The target is an oxidoreductase from an Anaerolineae bacterium, and the sequence here may be just one domain of it. The site is a mostly helical surface that mixes aromatic and aliphatic side chains with a few charged ones, bordered by loops.

Target sequence: MSETLYELAGGAAGMQRLASIFYRYVFNDPLMVPLFENPDDDHVGRMALFLGEYFGGPREHTKQRGGFYTAVAVHQPLSISDAQRDRWINYMMAACEEANLPQVVIDAFTPFIYSGAHAAQRNSRNGF

Starting design, a 64-residue minibinder: MKKKERRKFLLEVLKDTDEEIKAVKKKIKEDKDPILREHYKNLIEFFSREQRDISKQLLKELKE

The predicted pose of the binder on its target:
Amino acid sequence: MSETLYELAGGAAGMQRLASIFYRYVFNDPLMVPLFENPDDDHVGRMALFLGEYFGGPREHTKQRGGFYTAVAVHQPLSISDAQRDRWINYMMAACEEANLPQVVIDAFTPFIYSGAHAAQRNSRNGF
Amino acid sequence: MKKKERRKFLLEVLKDTDEEIKAVKKKIKEDKDPILREHYKNLIEFFSREQRDISKQLLKELKE
Repeated sequence: MSETLYELAGGAAGMQRLASIFYRYVFNDPLMVPLFENPDDDHVGRMALFLGEYFGGPREHTKQRGGFYTAVAVHQPLSISDAQRDRWINYMMAACEEANLPQVVIDAFTPFIYSGAHAAQRNSRNGF
Repeated sequence: MKKKERRKFLLEVLKDTDEEIKAVKKKIKEDKDPILREHYKNLIEFFSREQRDISKQLLKELKE
């Protein structure tokens, strides 16, 4: 029986840890803070549910619809700069290392980290 | 966000998720690691669920 990447990454606790580390980096960076409209929102919890489902865990992100894409739509009038995109990528990669994710998890996640950041930037103001 | 801009955004997200599915299908052909192959199958289903949710949002906006 194959383990999922979710299980290899430590399950729900691993997802929470990864997201917590990532948002710690982001909220300590004044360039990144404006991209997140309310620092009191449970950004960590929402990302943890999304990543959990992404890695093959419980479908909690799907159940709680209206989080990810609706939040991105609210931010669409704001242009995401190349620097902000690159910092998002670098902080997520650094968070994967600090969280001690197995290399197989990091390798599988890395292409999506890049494609997702570029797509978010493209969709922010480039289509208008 | 204006209605027209949100509709365009949702359509672009559909395009992006379709590109993710295409990339994952290529990875399935290339990668032999059983753990990664199961992950790629999960991702196809994951992105398909996202597309379905986006399509439902677009339908609601047409009715409203």

All structures and outcomes here are computed predictions, and none is an experimental measurement.

Binder helix 1 sets F9 against target V72, A73, Q76 and N123, and pairs D16 with target R122. Helix 2 gathers H39, L43 and F46 around target Y54. Residues below are the binder's unless marked as the target's.

## Candidate 1

F9->Q/I35->S is a large predicted setback. Q9 only grazes target A73, Q76 and N123, where the phenylalanine ring packs, and S35 gives up a faint contact with target E3, L5 and L8. Losing hydrophobic surface is a likely cause, though the two mutations cannot be separated.

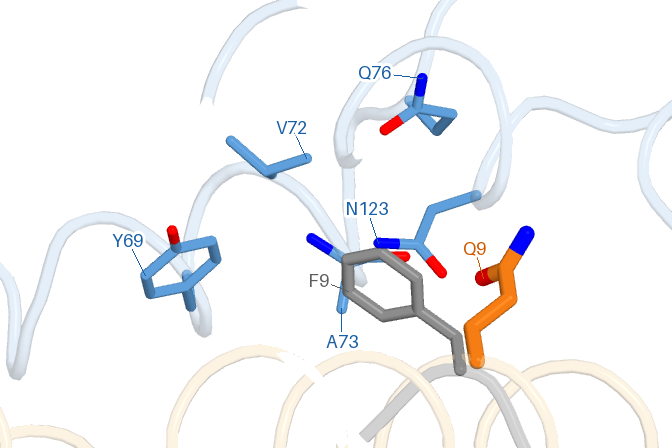
F9->Q, with the old side chain in gray, the new one in orange, and target residues including V72, A73, Q76 and N123 in blue. Dashes in these pictures mark polar contacts in a single prediction; a bond that most other predictions lack is treated as absent in the text.

## Candidate 2

With F9->Y/D16->E/L36->I/Q57->Y, predicted affinity declines from the starting design. Y9 keeps most of the ring's contacts, I36 still meets target V104, and Y57 gains packing on target T70 and V74. The longer E16 retains the salt bridge to target R122 but loses target A119 and N123, while E20 slips off target F112 and S115. Those losses may outweigh the gains.

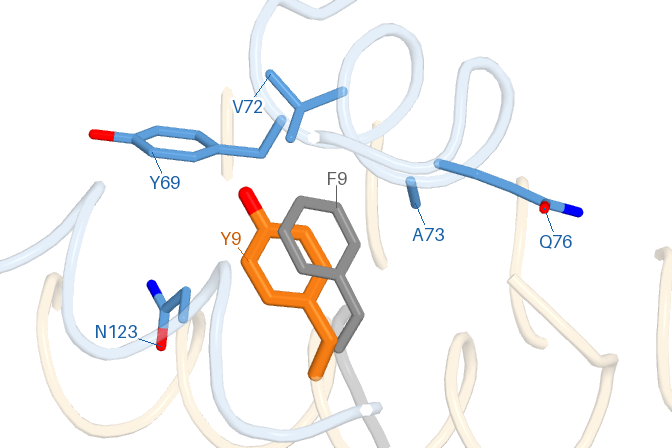
F9->Y beside target V72, A73, Q76 and N123.

## Candidate 3

For K8->L/H39->L/L43->Y/R49->Y, the predicted verdict is a severely impaired binder. Originally, K8 lies against target F128, H39 against target L5, Y54 and F55, and L43 against target Y54, while R49 pairs with target E53. The variant cannot be placed reliably, so there are no new contacts to explain the result.

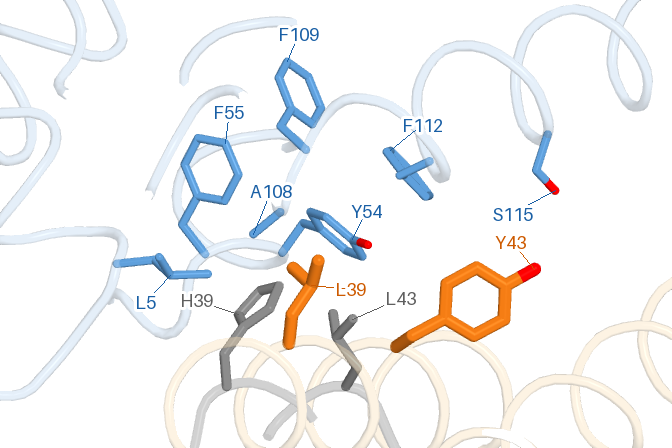
H39->L/L43->Y with target L5, Y54, F55 and F112.

## Candidate 4

V24->N/L43->N/F46->M/E50->D comes out as a neutral change in the prediction and is not kept. N24 stays off the interface and N43 still touches target Y54. M46 trades target F50, E53, Y54 and H61 for target F68. The shorter D50 leaves target H61 and R65 to hydrogen-bond with the backbone of target F68 and Y69, so gains and losses plausibly cancel.

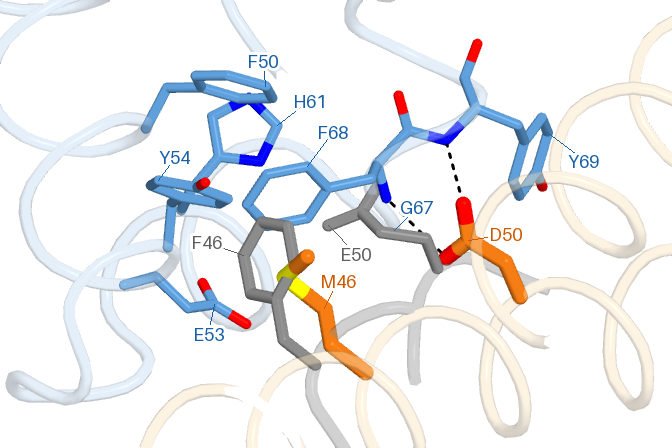
F46->M/E50->D among target F50, Y54, H61, F68 and Y69.

## Candidate 5

E12->I lowers predicted affinity relative to the starting design. The glutamate only brushes target N123, whereas isoleucine packs against target F128. Elsewhere, M1 loses target A73, F46 loses target Y54, and E50 loses its hydrogen bond to target H61. One new hydrophobic contact apparently does not pay for a poorer overall fit.

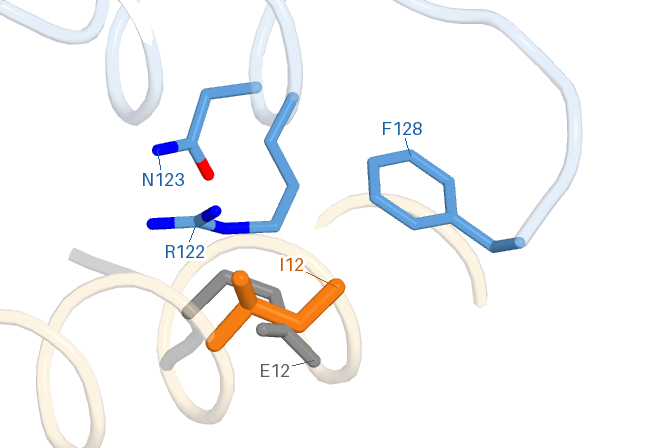
E12->I near target R122, N123 and F128.

## Candidate 6

The E5->A/I35->V variant is predicted to be an equivalent binder. Position 5 skims target F128 either way. V35 settles against target L5, which isoleucine hardly reaches, and F9 picks up target F128. The extra packing brings no clear benefit, and neither mutation is carried forward.

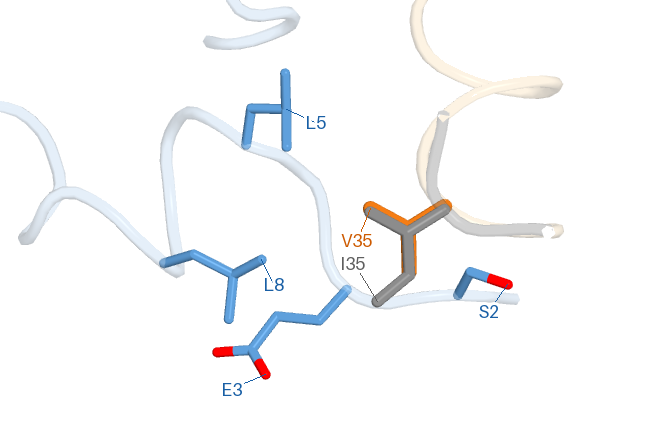
I35->V beside target S2, E3, L5 and L8.

## Candidate 7

V13->I/F46->A/F47->L/Q57->D amounts to a major computed setback, with no trustworthy placement on the target. Beforehand, V13 touches target Y69, F46 fits among target F50, E53, Y54 and H61, and F47 meets target F112. Removing two neighboring rings could hollow out the interface, but the other mutations may contribute.

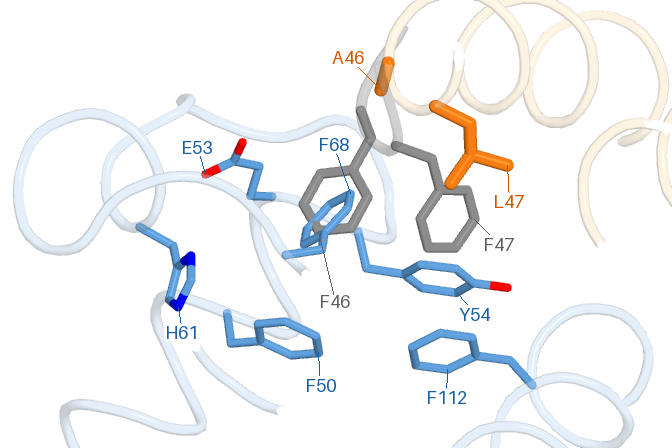
F46->A/F47->L with target F50, Y54, H61 and F112.

## Candidate 8

With E12->T, expected affinity falls below the starting design's. T12 swaps a glancing contact with target N123 for packing on target R122, and F46 and E50 gain contacts with target F68. The same contacts with target A73, Y54 and H61 vanish as with isoleucine, suggesting that both beta-branched replacements disturb how the binder sits.

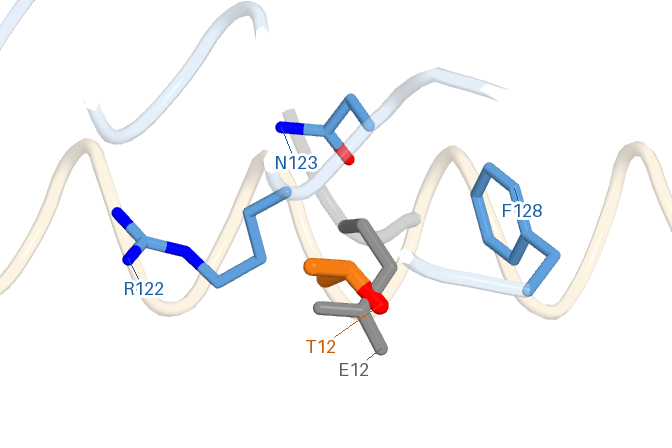
E12->T near target R122, N123 and F128.

## Candidate 9

For F9->Y alone, the verdict is an improved binder in the prediction, and it becomes the best design so far. Tyrosine keeps the ring against target V72, A73 and N123, loses target Q76, and shows no new hydrogen bond, so these contacts do not explain the gain. Candidate 2's decline now looks attributable to its other mutations, alone or in combination.

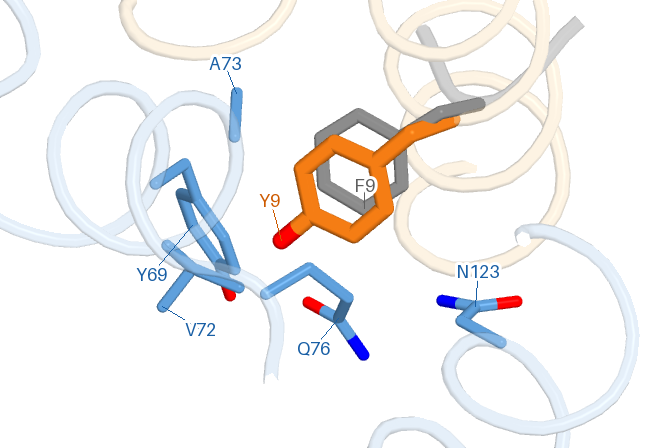
F9->Y with target Y69, V72, A73, Q76 and N123.

## Candidate 10

Adding N42->F/Q57->Y to the Y9 design is a large predicted setback. F42 rests on target G56, but its ring cannot replace asparagine's hydrogen bond to the backbone of target Y54. Y57 finds no stable partner. H39 also loses target Y54 and E45 its salt bridge to target R59, consistent with helix 2 sitting less well.

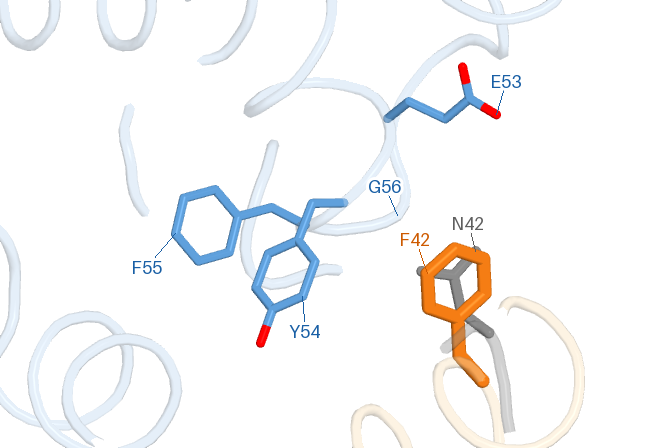
N42->F beside target E53, Y54, F55 and G56.

## Candidate 11

R6->Q/I35->V/N42->A/E50->Q drops predicted affinity far below the best design so far. Q6 exchanges packing on target A73 for a hydrogen bond to target Y69, V35 moves from target L5 and L8 to S2, and Q50 leaves target H61 and Y69 for F68. A42 loses the backbone hydrogen bond to target Y54, a suspect shared with the previous candidate but isolated in neither.

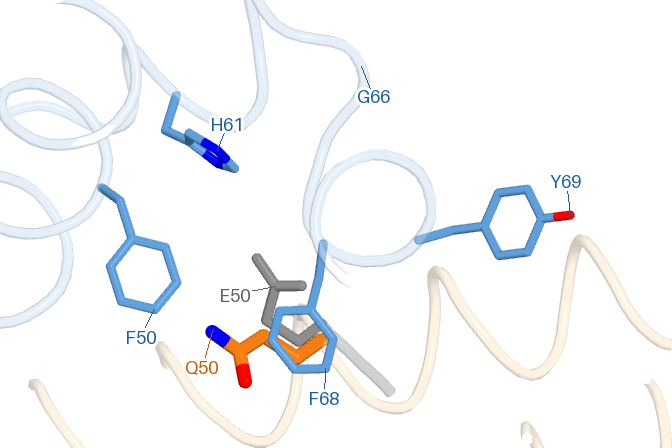
E50->Q among target H61, F68 and Y69.

## Candidate 12

The E12->D/E20->Q/F47->L/R49->K variant is modelled as a much poorer binder. These mutations look conservative, yet they alter both residues that contact target F112 (E20 and F47) and the salt-bridge partner of target E53 (R49). No dependable bound arrangement emerges, so the cause stays unresolved.

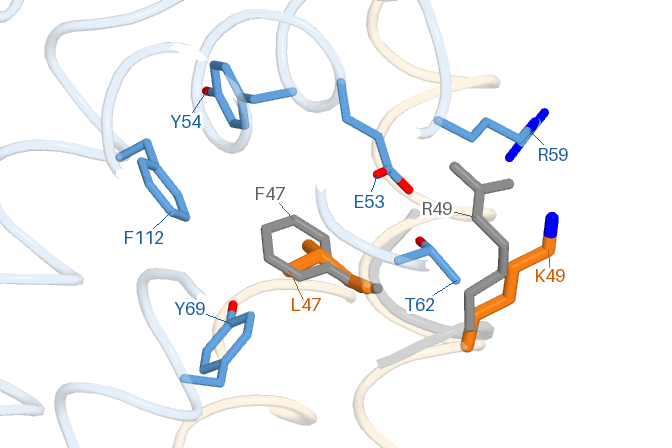
F47->L/R49->K with target E53, R59 and F112.

## Candidate 13

K8->R/R49->Y is a steep setback in the prediction. Position 8 loses only a marginal contact with target N126. Y49 lies against target T62, giving up arginine's salt bridge to target E53 and its packing on target R59, and E50 loses target H61. The charge pair may be worth more than relieving the repulsion from target R59.

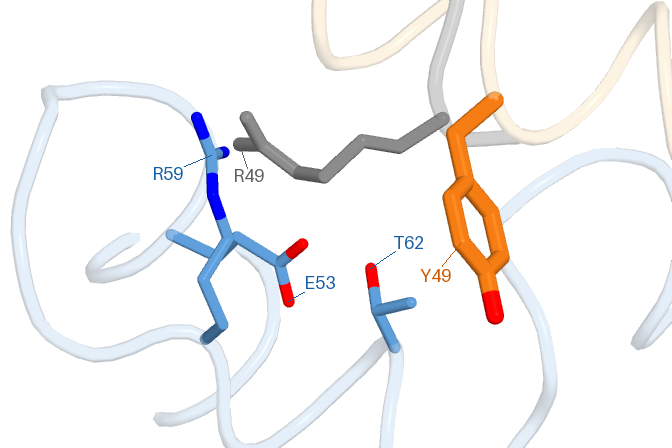
R49->Y beside target E53, R59 and T62.

## Candidate 14

With K8->T/E20->A/R49->N/E50->D, computed affinity declines sharply from the best design so far. T8, A20 and N49 make no lasting contacts, which removes position 20's hold on target F112 and S115 and the salt bridge to target E53. D50 again hydrogen-bonds to the backbone of target F68 and Y69, apparently too little to compensate.

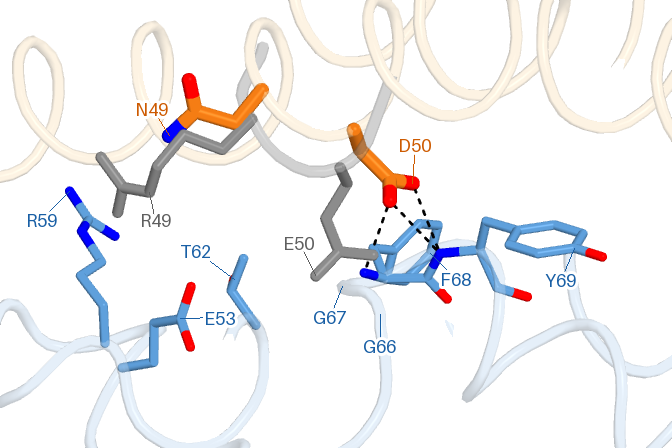
R49->N/E50->D with target E53, R59, F68 and Y69.

## Candidate 15

For M1->T/E20->L, the predicted verdict is a badly impaired binder. T1 loses methionine's packing on target A73 and Q76. L20 cannot hydrogen-bond to target S115 and, despite being hydrophobic, does not keep the contact with target F112. Glutamate may suit this spot by combining a nonpolar stem with a polar tip, though either mutation could be responsible.

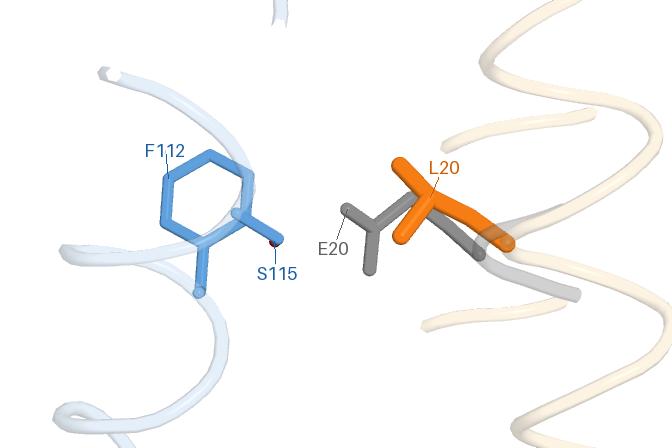
E20->L beside target F112 and S115.

## Candidate 16

T17->V/E38->K/N42->H/E50->A is a predicted improvement, and all four mutations join Y9 in the best design so far. V17 gains a contact with target F68, and A50 leaves target H61 and Y69 for that same ring. H42 hydrogen-bonds to the backbone of target E53, Y54 and G56, where asparagine bonds only to target Y54. K38 newly brushes target S2, E3 and T4.

Nonpolar cover for target F68 and broader backbone bonding are both plausible reasons. However, the whole binder shifts, with Y9 now bonding to the backbone of target V72, so no single mutation earns the credit.

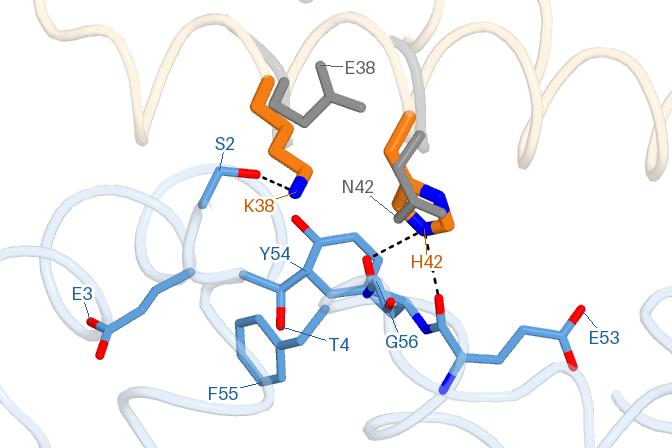
E38->K/N42->H with target S2, E3, T4, E53, Y54 and G56.

## Candidate 17

F46->Y/Q57->K raises predicted affinity over the best design so far, and both mutations are kept. Y46 holds target E53 and F68 but loses target F50 and Y54, while K57 touches target Y69 as glutamine does. F47 gains target F68, and Y9 trades packing on target V72 for target Y69 and F128. The benefit may come from this extra aromatic packing elsewhere.

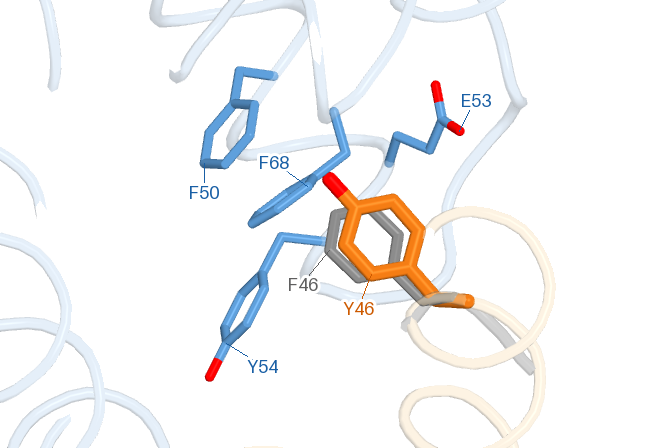
F46->Y among target F50, E53, Y54 and F68.

## What this target wants

The best design overall is candidate 17, which carries F9->Y/T17->V/E38->K/N42->H/F46->Y/E50->A/Q57->K and is predicted to bind far better than the start, with a confidently modelled interface.

Final sequence: MKKKERRKYLLEVLKDVDEEIKAVKKKIKEDKDPILRKHYKHLIEYFSRAQRDISKKLLKELKE

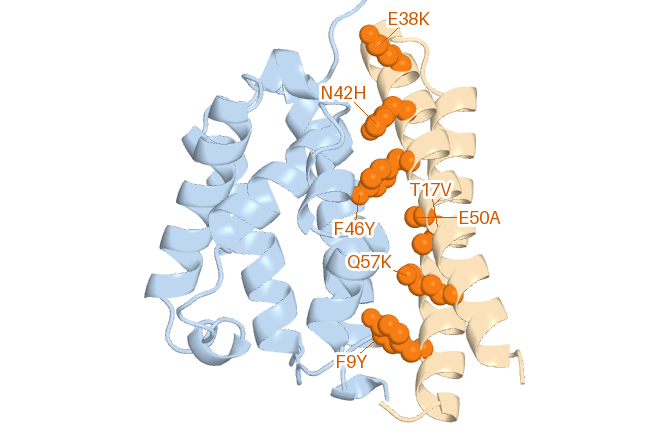
The final complex, with the target in pale blue, the binder in pale orange, and side chains that differ from the start as orange spheres.

The predictions favor aromatic and nonpolar cover for the target's rings. Tyrosine at position 9, the only gain isolated by a single mutation, ends up against target Y69, Q76, N123 and F128. Rings at 46 and 47 and small nonpolar residues at 17 and 50 surround target F68, while H39 fits against target L5, Y54 and F55.

They also favor specific polar partners: D16 for target R122 and N123, E20 for target S115, and a hydrogen-bond donor such as histidine at 42 for the backbone around target Y54. R49 looks worth keeping, since every candidate replacing it fares far worse, although its salt bridge is absent from the final model.

The predictions argue against isoleucine or threonine at 12. Less certainly, because the evidence comes from combined mutations, they also argue against removing the ring at 9 or 47, replacing E20, or leaving position 42 with a side chain that cannot hydrogen-bond.